User: How does a nanobody grip a surface where exposed strands, greasy side chains and positive charges lie side by side? My target is the S4 RNA-binding domain of tyrosine–tRNA ligase from Lactobacillus acidophilus.

Target sequence: KNIVDFLVDTKIEPSKRQAREDVKNGAIYVNGDREQSVDFEVDPSSAFDGKYVIIRKGKRKYTLVTI

Starting nanobody: EVQLVESGGGLVQAGDSLRLSCTASGRTSSILLVAWFRQAPGKEREFVSVIWVKLGFTDYADSVRGRFSISADSAKNTVYLQMNSLKPEDTAVYYCAVALSSGEDQPITLNELEHWGQGTQVTVSS

The predicted pose of the binder on its target:
Amino acid sequence: KNIVDFLVDTKIEPSKRQAREDVKNGAIYVNGDREQSVDFEVDPSSAFDGKYVIIRKGKRKYTLVTI
Amino acid sequence: EVQLVESGGGLVQAGDSLRLSCTASGRTSSILLVAWFRQAPGKEREFVSVIWVKLGFTDYADSVRGRFSISADSAKNTVYLQMNSLKPEDTAVYYCAVALSSGEDQPITLNELEHWGQGTQVTVSS
């Protein structure tokens, strides 16, 4: 699933516009790695045990997502 | 209910190492993550490090990255903060805090955690 769709579907971001902006600006980290490509795909290869992804938005806001 | 006790603080010299422990008791199976914070006199409490105890994911404040290491021993319900290459700027009261699992995917803002220990003093002299 595309990172922008993923962030909106999980309610980490309120809209696709905001999600794209935050990704481009470097505020989004997937499992500790900054992701600045709006084309990044979140899939089981990006997940702990194929199931869990930790998203950081900014410096101190974390969401553990079950995919 | 969960209770947290920090230990391992003390007075050391710059360049020394020190290991802090955060031991949890009570309903520890619900602990999702353990975070370390510190507060120096006259300053706001600041984030140091976090670990998701079951997944093993860790993160660090930039000021300690490369010098501090966080780990968990689930058999002892204890999280450790190994602090190497200590500087006088690391002088603070260190607190551990936890987030408990709700069973749902929801955001956790580390500065808003509700379960805290009493703190342990670390003093680094030059």

Model: Polar groups that give up water need new partners, and nonpolar ones need a close fit. Here the binder's CDR2 loop covers a largely hydrophobic patch, while CDR3 runs along a target strand. Numbering is sequential along each chain, with no antibody scheme. All structures and binding effects are computed estimates, untested by experiment.

User: The starting design is our running best. In CDR3, Ile108 pairs its backbone with target Tyr62, and Thr109 grazes target Arg60 and Lys61. Tell me whether glycine in place of Ile108 plus glutamine in place of Thr109 affects binding.

Model: It seems to: predicted binding weakens sharply, and no reliable pose emerges. Glycine may make the paired segment too flexible, but the two mutations cannot be judged separately.

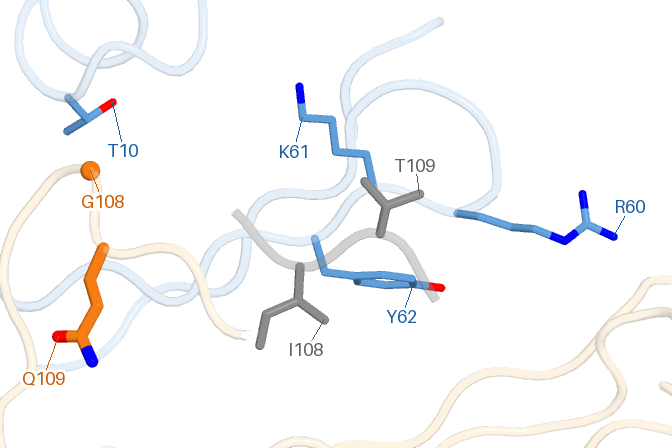
Glycine 108 and glutamine 109, overlaid on the earlier pose near target Arg60, Lys61 and Tyr62, with old side chains gray, new ones orange and target residues blue. Each close-up shows one of several predicted models, with close polar atoms joined by dashes; the text follows the consensus of the predictions, so the two can differ.

User: Leu55 in CDR2 rests on target Tyr52 and Leu64. Label methionine in place of Leu55 as gain, loss or neutral.

Model: A predicted loss. Methionine also reaches target Phe48 and Ile54, but binder Phe57 loses touch with target Tyr62. The longer, more flexible chain may unsettle its neighbor.

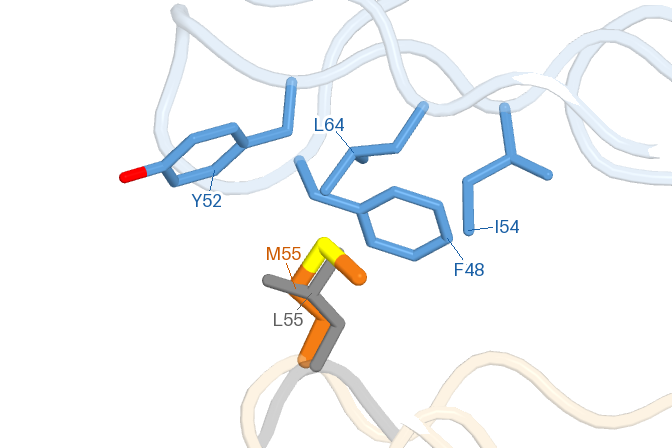
Methionine in place of Leu55, with target Phe48, Tyr52, Ile54 and Leu64.

User: In CDR3, Leu110 pairs its backbone with target Arg60 and leans on target Tyr62, while Asn111 brushes that arginine. Does isoleucine in place of Leu110 plus aspartate in place of Asn111 make a better binder?

Model: No, the mutant is predicted to be on par with the running best, which stays. Isoleucine keeps leucine's contacts, and aspartate lies against target Arg60 in a salt bridge. Both changes may matter little, or they may cancel.

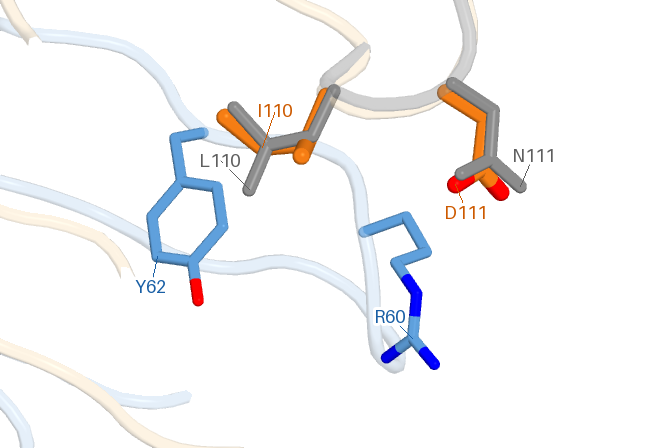
Isoleucine 110 and aspartate 111, with target Arg60 and Tyr62.

User: Binder Thr109 skims target Arg60 and Lys61, and binder Leu110 holds target Arg60 and Tyr62. Should I worry about aspartate in place of Thr109 plus glutamate in place of Leu110?

Model: Yes, binding is predicted to worsen greatly, with no dependable pose. Putting a charge where leucine covers an aromatic ring could be costly, though this pair isolates neither mutation.

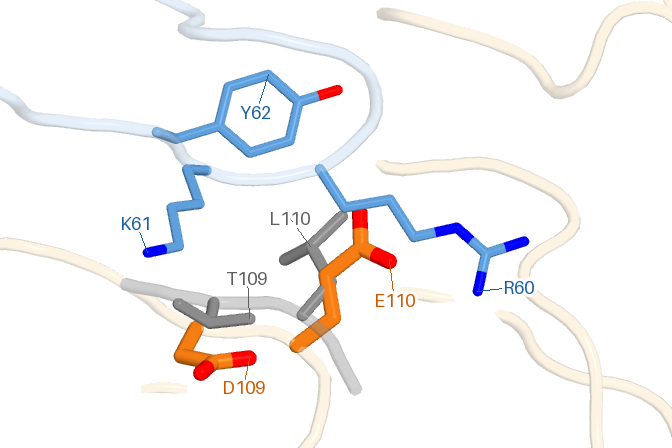
Aspartate 109 and glutamate 110, with target Arg60, Lys61 and Tyr62.

User: Binder Ile108 bonds to target Tyr62 through its backbone. What does leucine in place of Ile108 do to affinity?

Model: It lowers predicted affinity. The backbone bond survives, binder Pro107 shifts from target Lys61 to Thr63, and binder Asp105 settles against target Thr66. Isoleucine branches at its beta carbon, which favors an extended backbone, so it may shape this segment better than leucine.

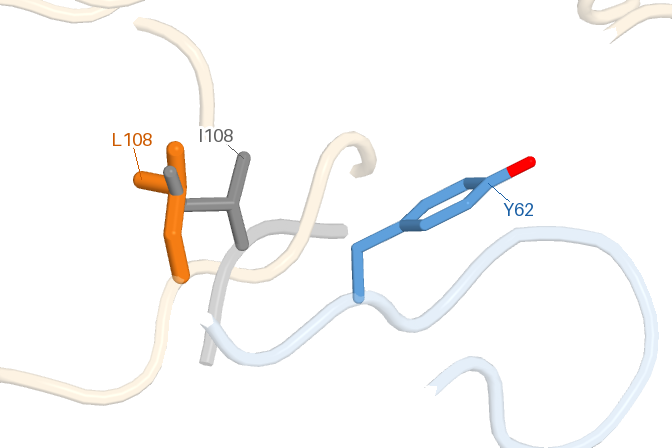
Leucine in place of Ile108, with target Tyr62.

User: Pro107 in CDR3 sits against target Lys61. Is leucine in place of Pro107 deleterious?

Model: No, it is predicted to be neutral, and is not kept. Leucine only grazes target Lys61, Tyr62 and Thr63. Binder Gln106 gains a backbone bond to target Leu64, while binder Asp59 stops packing against target Tyr62, perhaps an even trade.

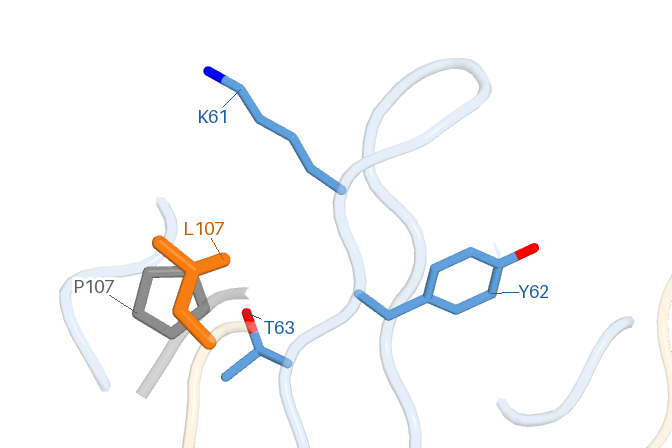
Leucine in place of Pro107, with target Lys61, Tyr62 and Thr63.

User: In CDR2, Trp52 covers target Ile54 and Tyr62, and Phe57 touches both, plus target Asn31, Gly32 and Phe48. Tell me whether methionine in place of Trp52 plus leucine in place of Phe57 affects binding.

Model: It seems to: predicted binding falls steeply, and the model finds no convincing pose. Removing both rings probably leaves the patch poorly covered, though each one's share is unknown.

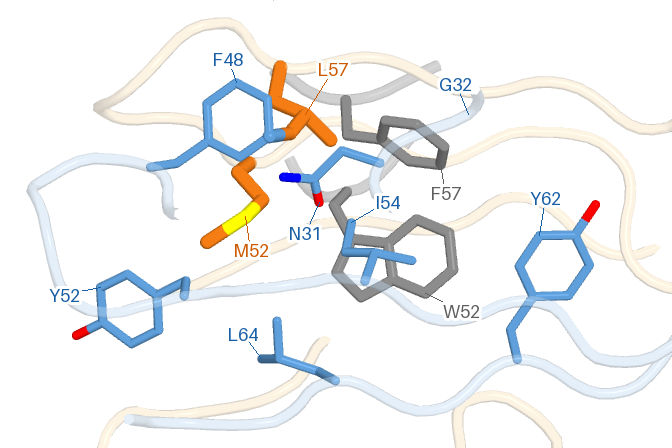
Methionine 52 and leucine 57, with target residues including Phe48, Ile54 and Tyr62.

User: Return to binder Pro107, against target Lys61. Label histidine in place of Pro107 as gain, loss or neutral.

Model: A predicted gain, making this the running best. Histidine nestles against target Ile12 and Thr63 and hydrogen-bonds to the threonine. Binder Gln106 and Trp52 gain contact with target Leu64, while binder Phe57 and Asp59 lose packing against target Tyr62. Leucine also brings the Gln106 backbone bond without a predicted benefit, so the polar ring is the likelier cause.

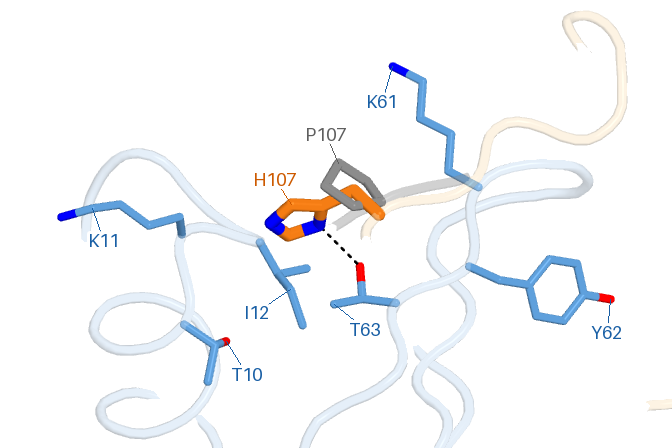
Histidine in place of Pro107, with target residues including Ile12, Lys61 and Thr63.

User: Binder Phe57 now touches target Asn31, Gly32, Phe48 and Ile54, and binder Leu110 still holds target Arg60 and Tyr62. Does isoleucine in place of Phe57 plus glycine in place of Leu110 beat the running best?

Model: No, it is predicted to be a far poorer binder, without a trustworthy pose. Both loops lose hydrophobic bulk at once, and either loss could be responsible.

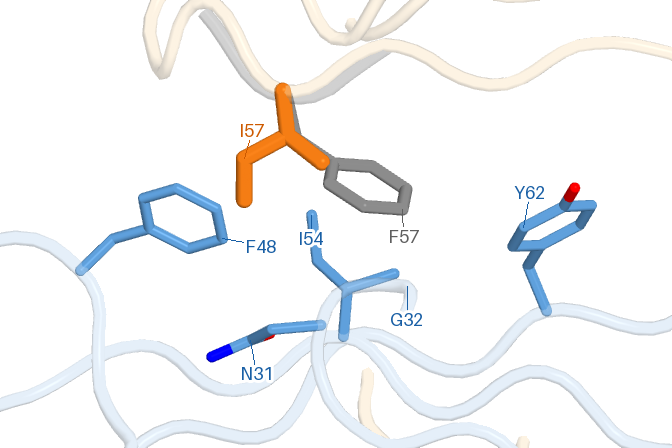
Isoleucine in place of Phe57, overlaid on the earlier pose near target Asn31, Gly32, Phe48, Ile54 and Tyr62.

User: Binder Ile108 still pairs with the backbone of target Tyr62. Should I worry about aspartate in place of Ile108?

Model: Yes, binding is predicted to worsen. Aspartate hardly touches the target, and binder Thr109 takes over the pairing with target Tyr62. Binder Leu110 loses its backbone bond to target Arg60, and binder His107 its bond to target Thr63. The segment seems to slip out of register, consistent with isoleucine holding its shape.

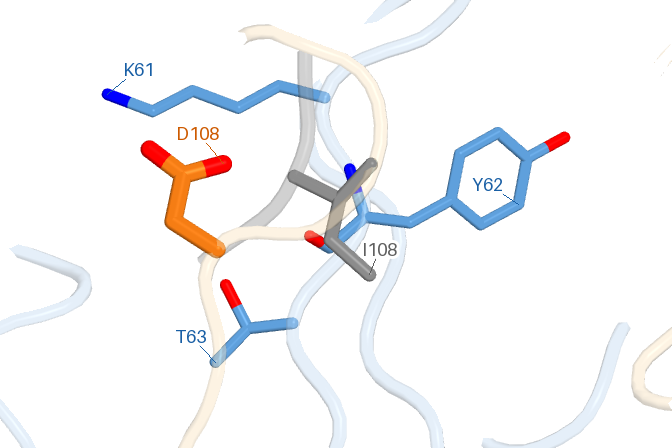
Aspartate in place of Ile108, with target Lys61, Tyr62 and Thr63.

User: Asp105 in CDR3 touches target Val65 and hydrogen-bonds to target Thr66, including its backbone. What does alanine in place of Asp105 do to affinity?

Model: It lowers predicted affinity. Alanine merely brushes target Leu64, and binder Trp52 loses contact with that residue. A methyl group cannot replace the carboxylate's hydrogen bonds, which probably fasten this end of the loop.

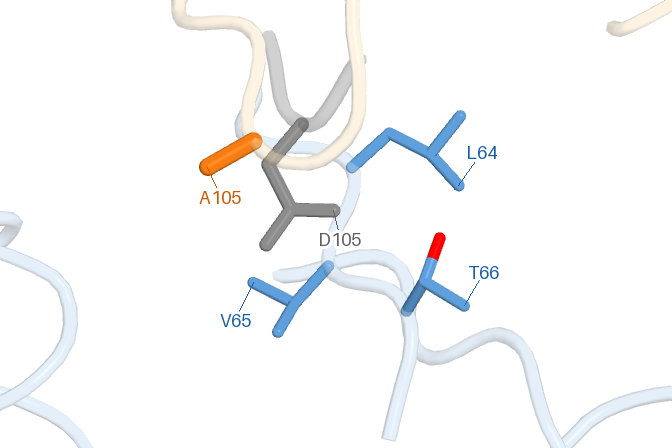
Alanine in place of Asp105, with target Leu64, Val65 and Thr66.

User: Binder Trp52 now covers target Ile54, Tyr62 and Leu64, while binder Asn111 grazes target Arg60. Is phenylalanine in place of Trp52 plus aspartate in place of Asn111 deleterious?

Model: No, the pair is predicted to be advantageous, and both join the running best. Phenylalanine keeps target Ile54 and Tyr62 but gives up Leu64, and aspartate forms a salt bridge with target Arg60. That bridge also appears in the neutral mutant with isoleucine 110, so neither mutation can take sole credit.

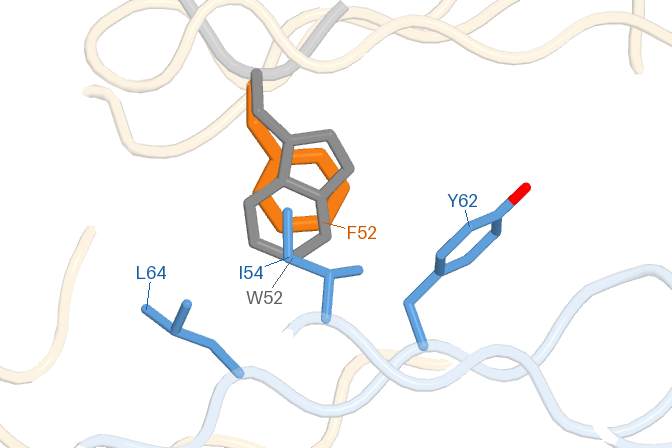
Phenylalanine in place of Trp52, with target Ile54, Tyr62 and Leu64.

User: Binder Leu110 now lies against both target Arg60 and Tyr62, keeping its backbone bond to the arginine. Tell me whether phenylalanine in place of Leu110 affects binding.

Model: It seems to: predicted binding weakens. Phenylalanine makes the same contacts, so they don't explain the result. A broad, rigid ring may simply fit less comfortably.

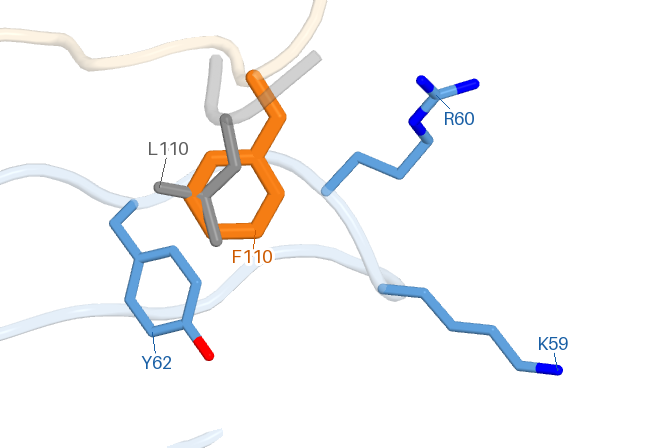
Phenylalanine in place of Leu110, with target Lys59, Arg60 and Tyr62.

User: Binder Leu55 now rests on target Tyr52 and Ile54. Label glycine in place of Leu55 as gain, loss or neutral.

Model: A large predicted loss. Glycine only skims target Phe48 and Asp49. Binder Lys54 picks up target Tyr52 and binder His107 reaches target Lys11, but binder Asp105 loses a bond to target Thr66. Together with methionine's result, this suggests the spot needs a hydrophobic side chain of leucine's shape.

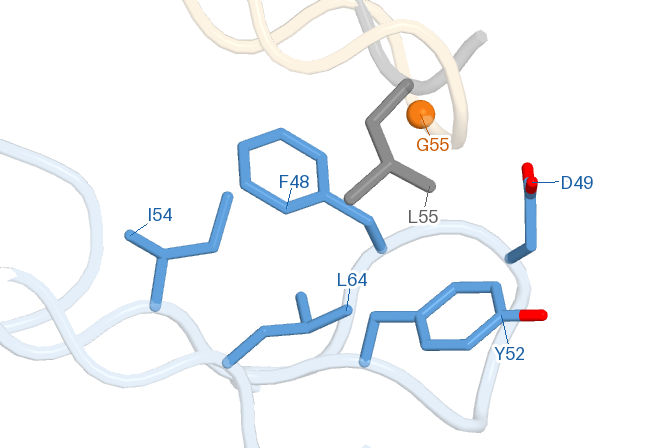
Glycine in place of Leu55, with target Phe48, Asp49, Tyr52, Ile54 and Leu64.

User: Back to binder Leu110, against target Arg60 and Tyr62. Does glutamine in place of Leu110 make a better binder?

Model: No, a much poorer one, by prediction. Glutamine keeps the Arg60 contacts and adds a hydrogen bond to the backbone of target Lys59, but abandons target Tyr62. The new bond apparently cannot repay the lost nonpolar contact.

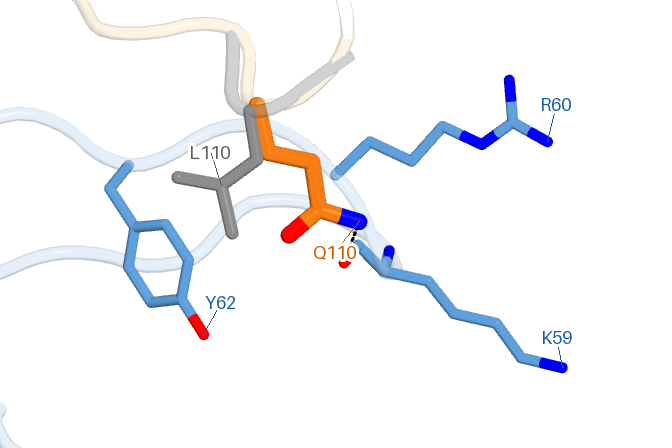
Glutamine in place of Leu110, with target Lys59, Arg60 and Tyr62.

User: Binder His107 touches target Ile12 and bonds to target Thr63 and now the Thr10 backbone, while binder Leu110 holds target Arg60 and Tyr62. Should I worry about valine in place of His107 plus tryptophan in place of Leu110?

Model: Yes, binding is predicted to worsen. Valine touches target Lys61 instead and loses histidine's hydrogen bonds. Tryptophan keeps leucine's packing partners but drops the backbone bond, and binder Asp111 stops packing against target Arg60. Either mutation could be at fault.

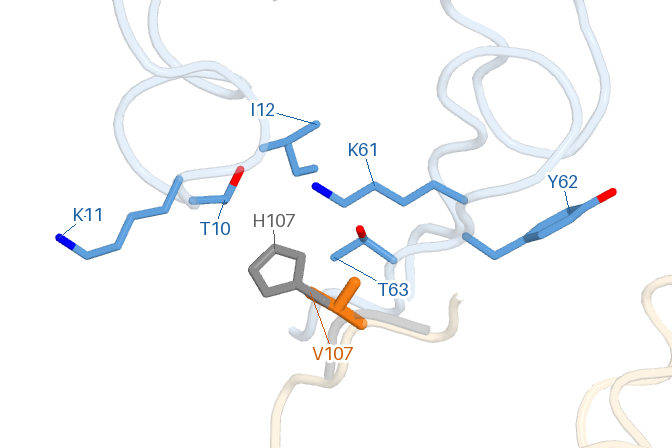
Valine in place of His107, with target residues including Thr10, Ile12, Lys61 and Thr63.

User: Binder Thr109 makes only glancing contact with target Arg60 and Lys61. What does aspartate in place of Thr109 do to affinity?

Model: It raises predicted affinity, and the mutant becomes the running best. Aspartate forms a salt bridge with target Lys61, probably putting an underused position to work. This suggests that the earlier double mutant with aspartate 109 suffers mainly from glutamate 110, although its background differs.

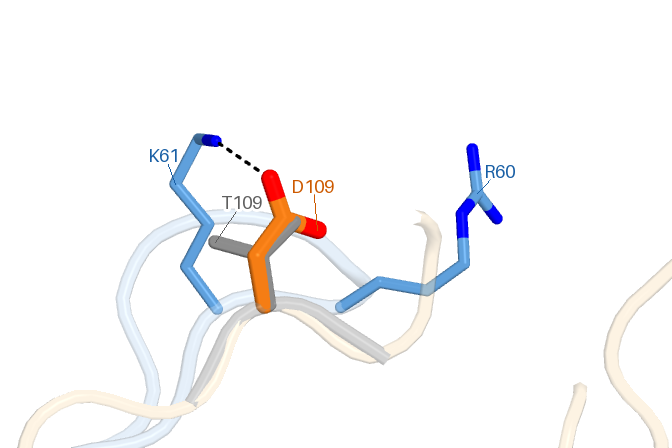
Aspartate in place of Thr109, with target Arg60 and Lys61.

User: Glu104 in CDR3 has no consistent contact with the target. Is glycine in place of Glu104 deleterious?

Model: No, it is predicted to be neutral, so glutamate stays. Glycine scarcely reaches target Leu64, and there seems to be little here to lose.

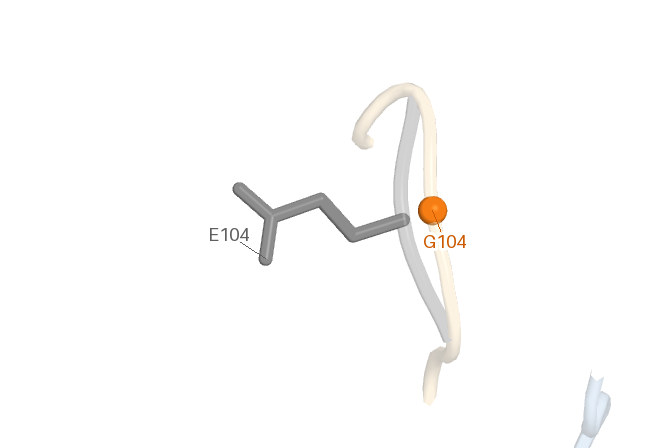
Glycine in place of Glu104, with no target residue close enough to be drawn.

User: Binder Phe57 now spans target Asn31, Gly32, Phe48, Ile54 and Tyr62. Tell me whether isoleucine in place of Phe57 affects binding.

Model: It seems to: predicted binding weakens greatly. Isoleucine no longer reaches target Gly32 or Tyr62, and binder His107 loses its bond to target Thr10. The flat ring probably spans a gap that a branched chain cannot, which fits both double mutants lacking it.

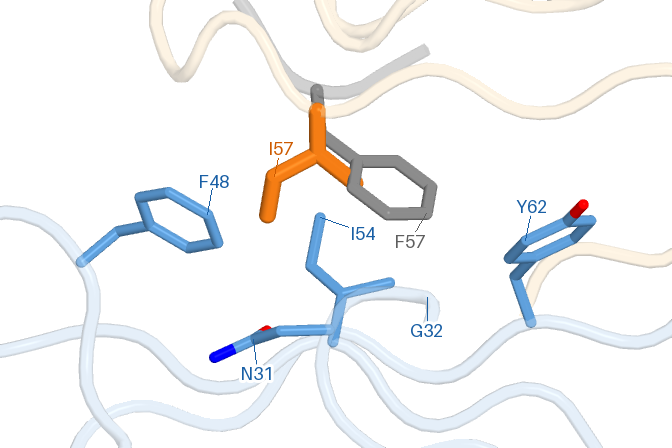
Isoleucine in place of Phe57, with target Asn31, Gly32, Phe48, Ile54 and Tyr62.

User: Which design comes out best overall?

Model: The one with phenylalanine in place of Trp52, histidine in place of Pro107, and aspartate in place of both Thr109 and Asn111. It is predicted to bind far better than the start, with a confidently modelled interface.

Final sequence: EVQLVESGGGLVQAGDSLRLSCTASGRTSSILLVAWFRQAPGKEREFVSVIFVKLGFTDYADSVRGRFSISADSAKNTVYLQMNSLKPEDTAVYYCAVALSSGEDQHIDLDELEHWGQGTQVTVSS

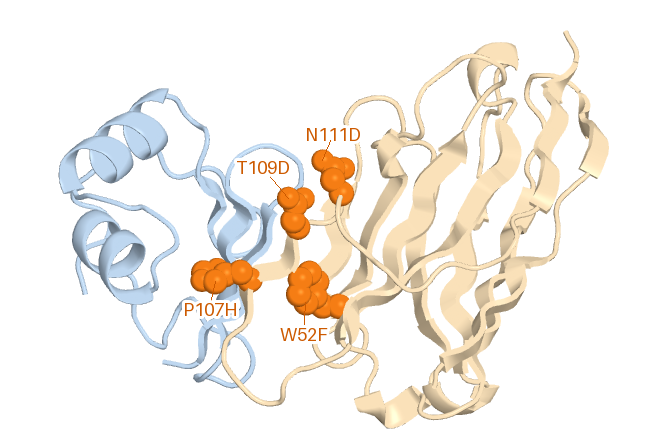
The whole final complex, with the target pale blue, the binder pale orange and side chains that differ from the start as orange spheres.

User: So what does this target want from a binder?

Model: The predictions favor close hydrophobic cover over target Phe48, Tyr52, Ile54 and Tyr62. On the binder, that means phenylalanine at 57, leucine at 55, an aromatic ring at 52, and leucine or possibly isoleucine at 110.

They also favor CDR3 pairing its backbone with target Arg60, Tyr62 and Leu64, with isoleucine at binder position 108. Polar side chains do best beside specific partners: binder Asp105 with target Thr66, His107 with target Thr10 and Thr63, and Asp109 with target Lys61. Binder Asp111 meets target Arg60, though its own benefit is unproven. Binder Asp59 bridges to target Arg56 and framework Phe47 touches target Arg60, but neither is varied.

The predictions argue against stripping the side chain from binder position 55 or the ring from 57, disturbing 108, or putting polar or bulky aromatic residues at 110. Extra contacts alone are no guarantee, and negative charge appears useful only where it meets a partner without disrupting the packing or the backbone pairing.